# Designing a minibinder for a GreA/GreB family elongation factor

The target is a GreA/GreB family elongation factor from Weeksellaceae.

Target sequence: MEYNVVFTTGISDMIREHLRRKLVNPQVENLLTEEIRNMELVSRKELPADIVNINRKVRVKNHTKGTEQDYIFLSSNFREKPKKNKYSILSSMALATLGRKTGDRFTWPFDEGEMDIEILSVEDYSNPN

Starting binder sequence: SLSEQKEAVLEYAQERFSNPEFIRAVRRLLREVKSPAQVARVLILVLAAQEEARRRRRERRAQ

Backbone model:
């Protein structure tokens, strides 16, 4: 089964630039090359609504723990508010889920252990400030 | 080595972002990851943040 994550073309352009200019070590360079091959790239206007990305609320099922939680991913300059399910795009769950879609189920090695997680829903979110 | 990969990603982020909270978040993610593929995803998150900043700047210029 082909595994695809969906990102915008702006990110792909930046990755290719960094690889061409050797801004990362050779081992990471090889991994980025493989990650680009696994990416589906779309324009921001065409980014499907069910893809995890910044400014979206994501419902995640943790099958290992038997829990569900909403995650609202906001820009990196946002102060996180976990009691309101608000996290930066640089959170552990964003690391696991960014670019994946509703219905995806996978394992991810979080710091507390490997978890079997599923993306139940994704919807746009406007941060009220 | 994994440590060298982590250093490369951290150095990249430090060259592009001065916000200490951003850099602290990158350091935290790099401590959690345990494979080269996961290190690459941290770099992808940094690039996503950079792309979002570029997009917001373009929107202000279009006003």
């Amino acid at each position: 089964m082909e595994y695809n994550v969906v990102f915008t073309t702006g990110i792909s352009d930046m990755i290719r630039e960094h690889l061409r200019r050797k801004l990362v070590n050779p081992q990471v360079e090889n991994l980025l090359t493989e990650e680009i091959r696994n990416m589906e790239l779309v324009s921001r206007k065409e980014l499907p609504a069910d893809i995890v990305n910044i400014n979206r609320k994501v419902r995640v099922k943790n099958h290992t723990k038997g829990t569900e939680q909403d995650y609202i991913f906001l820009s990196s300059n946002f102060r996180e508010k976990p009691k309101k399910n608000k996290y930066s795009i640089l959170s552990s769950m964003a690391l696991a889920t960014l670019g994946r879609k509703t219905g995806d189920r996978f394992t991810w090695p979080f710091d507390e252990g490997e978890m079997d997680i599923e993306i139940l829903s994704v919807e746009d979110y406007s941060n009220p400030n | 080595s994994l440590s060298e990969q982590k250093e490369a990603v951290l150095e990249y982020a430090q060259e592009r972002f001065s916000n200490p909270e951003f850099i602290r978040a990158v350091r935290r993610l790099l401590r959690e990851v345990k494979s080269p593929a996961q290190v690459a995803r941290v770099l992808i998150l940094v690039l996503a943040a950079q792309e979002e900043a570029r997009r917001r700047r373009r929107e202000r210029r279009a006003q």

All structures and binding changes here are computed predictions, not measurements.

## Round 1: K34E

Is K34E predicted to make the binder stronger, weaker or no different? No different. The binder's loop residue K34 has no consistent partner, while glutamate rests against target P109. That contact brings no evident benefit, so the starting design remains the baseline.

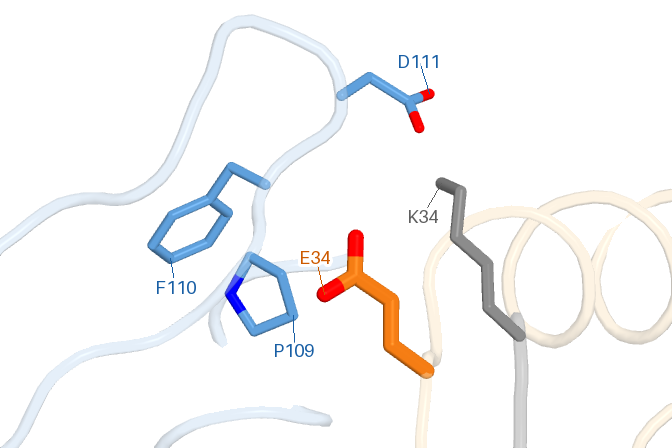
K34E near target P109, F110 and D111, with the old side chain gray, the new one orange and target residues blue. Each close-up shows one of several predicted models, with close polar atoms joined by dashes; the text counts only contacts that most of the models share.

## Round 2: S1G

Is the S1G variant a weaker or stronger partner for the target? Neither, by prediction. The binder's first residue only grazes target Q27 as either serine or glycine, so there is probably little to lose. S1 stays.

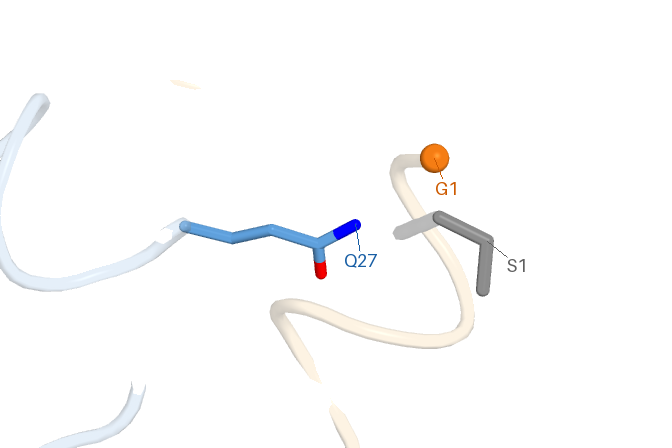
S1G beside target Q27.

## Round 3: E32A

In what direction, if any, does E32A move predicted binding? It stays put. E32, in binder helix 2, hydrogen-bonds to target S92 and leans on D111, whereas alanine only brushes target P109, F110 and D111. The hydrogen bond seems dispensable, perhaps because it comes with an acid placed beside another acid. The baseline keeps E32.

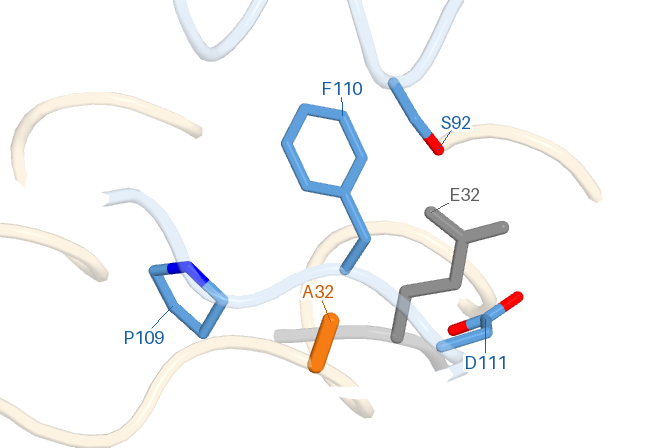
E32A with target S92, P109, F110 and D111.

## Round 4: L43Q

How does L43Q change affinity for the target? It is predicted to raise it. In binder helix 3, L43 touches target L32, and glutamine reaches both V28 and L32. Elsewhere, binder Q5 gains a backbone hydrogen bond with target Q27.

Glutamine may suit this spot because its methylene groups can lie against nonpolar neighbours while its amide tolerates water. L43Q joins the baseline.

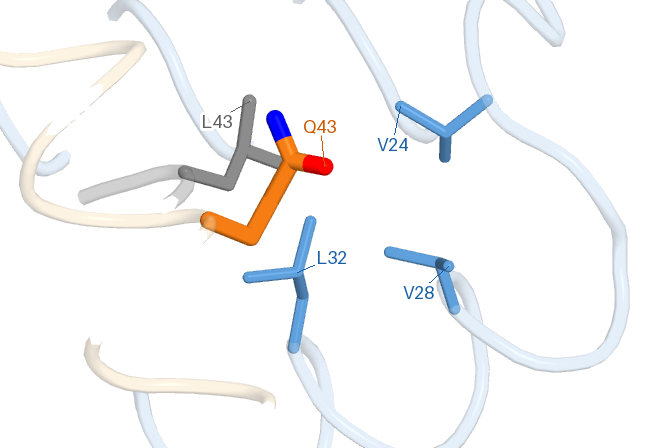
L43Q with target V24, V28 and L32.

## Round 5: A48I

Does the A48I variant show enhanced computed affinity over the baseline? Yes, enhanced. A48, in binder helix 3, scarcely reaches target I11, but isoleucine nestles against target F7, I11 and I89. The larger, branched side chain probably fills hydrophobic space that a methyl group leaves open. A48I is carried forward.

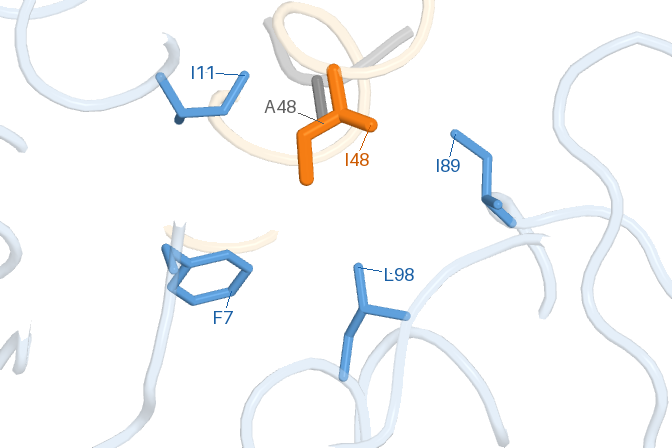
A48I with target F7, I11, I89 and L98.

## Round 6: V42T

Where does V42T belong: stronger binder, weaker binder or no change? No change is predicted. V42, in binder helix 3, sits against target L95, which the similarly shaped but more polar threonine hardly meets. A new salt bridge from binder R41 to target E35 may offset the looser packing. V42 stays.

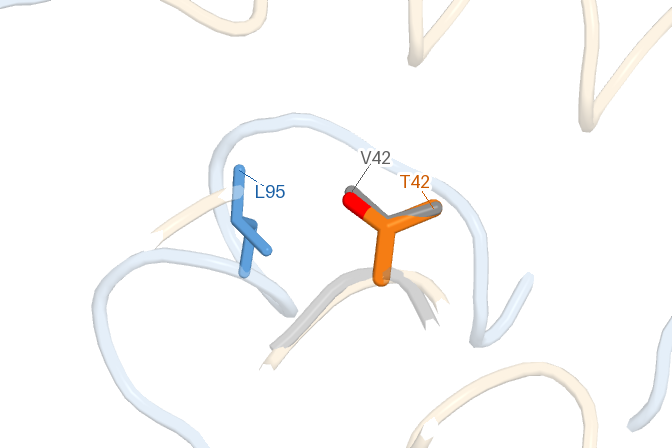
V42T beside target L95.

## Round 7: R16M

Does R16M make a weaker or stronger partner? Apparently neither, as modelled. R16, in binder helix 1, hydrogen-bonds to the backbone of target L23. Methionine cannot donate that bond and finds no lasting contact, which suggests the bond adds little overall. The baseline is unchanged.

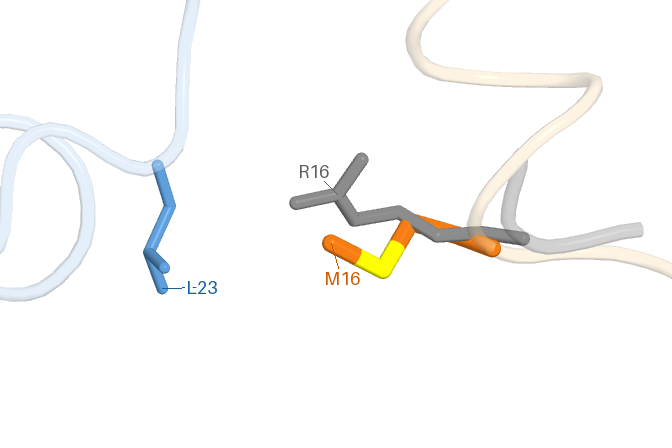
R16M beside target L23.

## Round 8: V26A

Which way, if any, does V26A move binding? Upward, in the prediction. Valine and alanine at this site in binder helix 2 both merely skim target L90, so the local contacts do not explain the gain.

Elsewhere, binder E21 meets target R79, binder I48 meets target I54, and binder E51 forms a salt bridge with target R44, while some other contacts fade. A smaller side chain may let the helices settle differently. V26A enters the baseline.

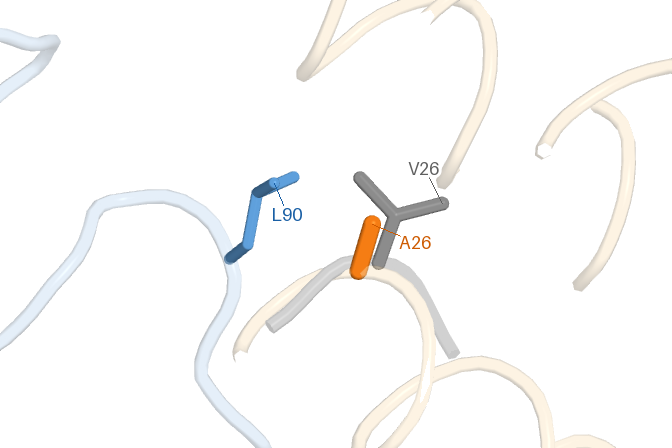
V26A beside target L90.

## Round 9: E32Q

How does E32Q change predicted affinity? It probably leaves it unchanged. Glutamine stays against target D111 and removes the close pairing of negative charges, but loses the hydrogen bond to target S92. As with alanine, the two effects may cancel. E32 is retained.

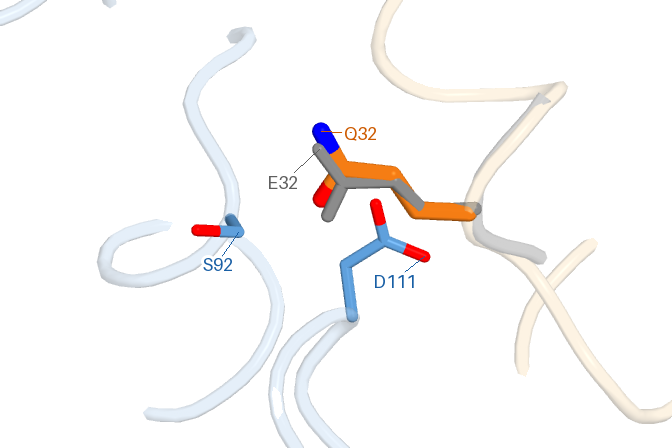
E32Q with target S92 and D111.

## Round 10: Y12H

Does Y12H enhance predicted affinity over the baseline? No, it diminishes it. Y12, in binder helix 1, hydrogen-bonds to target H18 and lies against both H18 and V24. Histidine keeps only V24. Its shorter side chain probably cannot span the distance covered by tyrosine's ring and hydroxyl. Y12 stays.

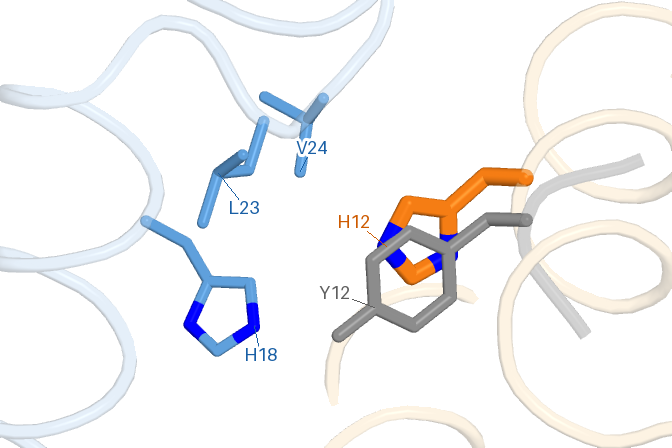
Y12H with target H18, L23 and V24.

## Round 11: R28K

Would you sort R28K as stronger, weaker or unchanged? Its computed binding is unchanged. R28, in binder helix 2, forms a salt bridge with target E80, while lysine keeps the charge but settles on no partner. Salt bridges exposed to water often contribute little, which may apply here. The baseline keeps R28.

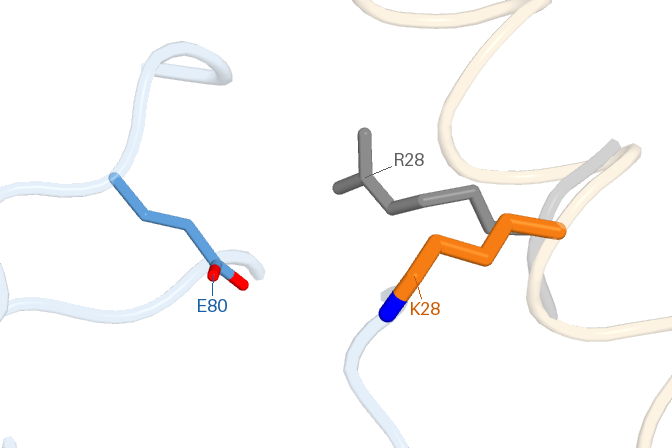
R28K beside target E80.

## Round 12: L45E

Is the L45E variant a weaker or stronger partner? Far weaker, the prediction suggests. L45, in binder helix 3, sits in a hydrophobic patch made of target I89, L90, L95 and L98.

The variant cannot be placed reliably on the target, so its contacts are unknown. A likely cause is the cost of stripping water from a charged group and burying it among nonpolar side chains. The mutation is dropped.

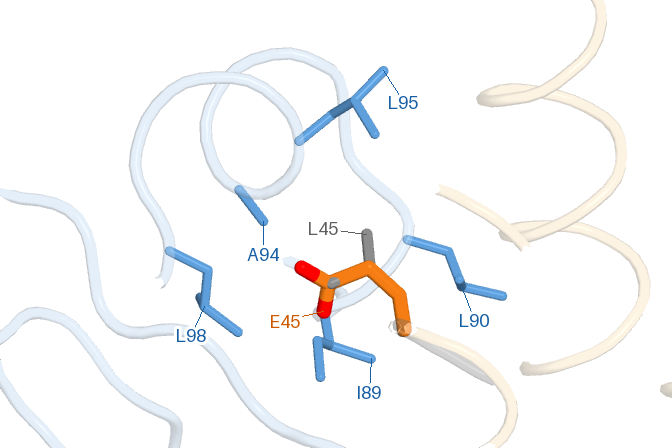
L45E, with the variant laid onto the baseline's pose, among target I89, L90, A94, L95 and L98.

## Round 13: I44A

In what direction, if any, does I44A move modelled binding? Sharply downward. I44, in binder helix 3, fits against target I15, L32, E35 and M39, whereas alanine makes only glancing contact with I15 and L32. Both side chains are nonpolar, so the loss probably reflects a gap left in the interface. I44 remains.

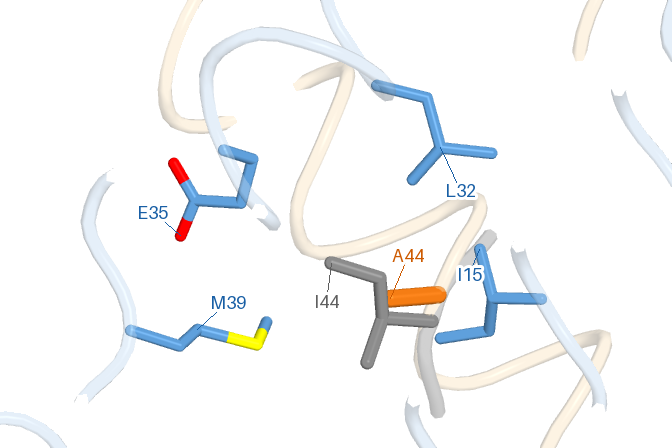
I44A with target I15, L32, E35 and M39.

## Round 14: Q43W

What does Q43W do to affinity? It is expected to lower it. Binder Q43 lies against target V28 and L32, but tryptophan contacts target L23 and V24 instead, and binder Y12 loses its own contact with V24. The bulky ring may fit glutamine's site poorly and crowd the tyrosine. Q43 stays in the baseline.

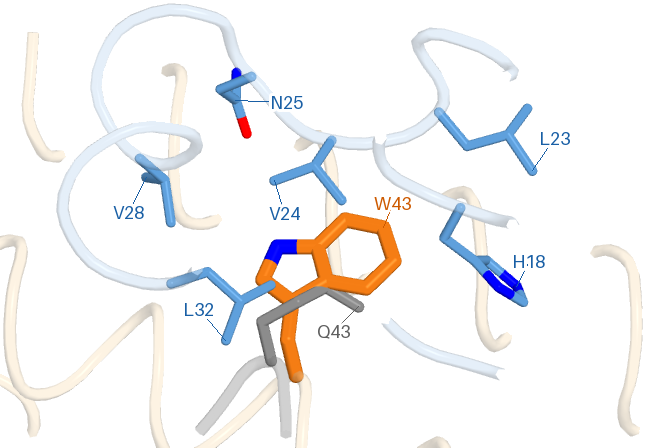
Q43W with target H18, L23, V24, N25, V28 and L32.

## Round 15: Y12K

Does the Y12K variant show higher computed affinity than the baseline? No, lower. Lysine runs along target L23, V24 and N25 but gives up tyrosine's packing and hydrogen bond with target H18. Histidine loses these too, which points to H18 as the partner that matters. Y12 is kept.

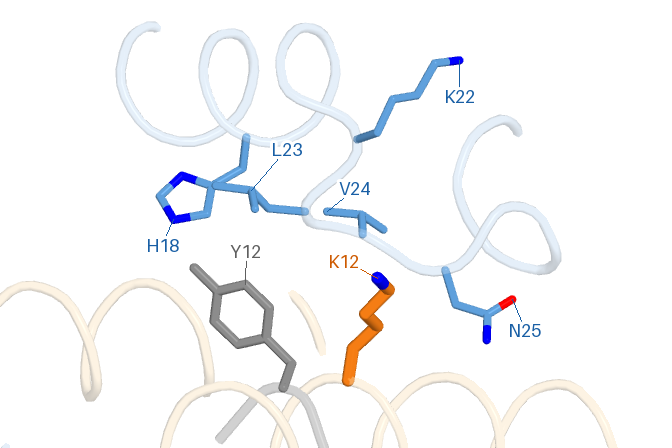
Y12K with target H18, K22, L23, V24 and N25.

## Round 16: E32Y

Which describes E32Y: stronger binder, weaker binder or no change? Weaker binder, by prediction. Tyrosine stays against target D111 and loses glutamate's hydrogen bond to target S92. Glutamine does the same without penalty, so these contacts do not explain the drop. The ring may simply be too bulky here. The baseline stands.

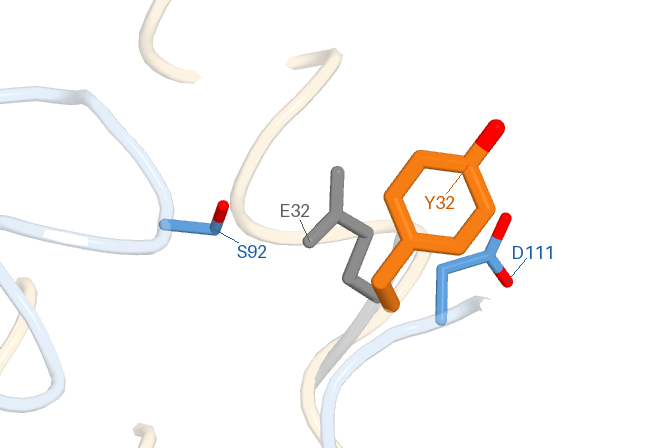
E32Y with target S92 and D111.

## What this target wants from a binder

The best design carries L43Q/A48I/V26A and is predicted to bind far better than the start, with a confidently modelled interface.

Final binder sequence: SLSEQKEAVLEYAQERFSNPEFIRAARRLLREVKSPAQVARVQILVLIAQEEARRRRRERRAQ

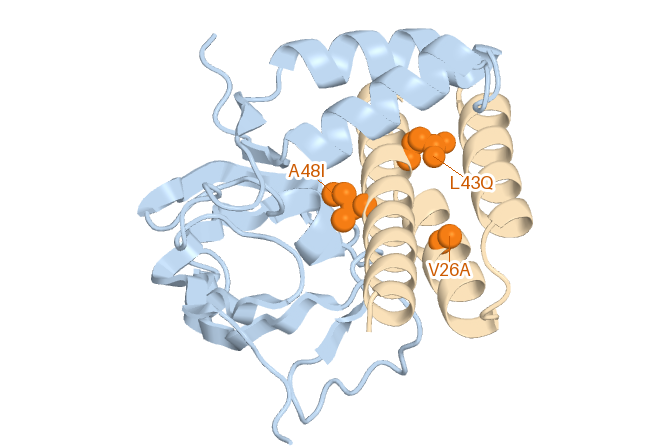
The final complex, with the target pale blue, the binder pale orange and the side chains of L43Q/A48I/V26A as orange spheres.

The predictions favor an interface carried by large aliphatic side chains on binder helix 3. Binder I44 covers target I15, L32 and M39; binder L45 meets target I89, L90, L95 and L98; and binder I48 reaches target F7, I11, I54 and I89. Around this core, they favor tyrosine at binder position 12 to engage target H18, glutamine at 43 against target V28 and L32, and alanine at 26, whose benefit seems indirect.

Binder positions 1, 16, 28, 34 and 42 tolerate the mutations tried, and position 32 accepts alanine or glutamine, so gaining or losing an outlying contact need not matter. The predictions argue against putting an acid at 45, shrinking 44 to alanine, giving up the hold of 12 on target H18, or placing a bulky aromatic ring at 32 or 43.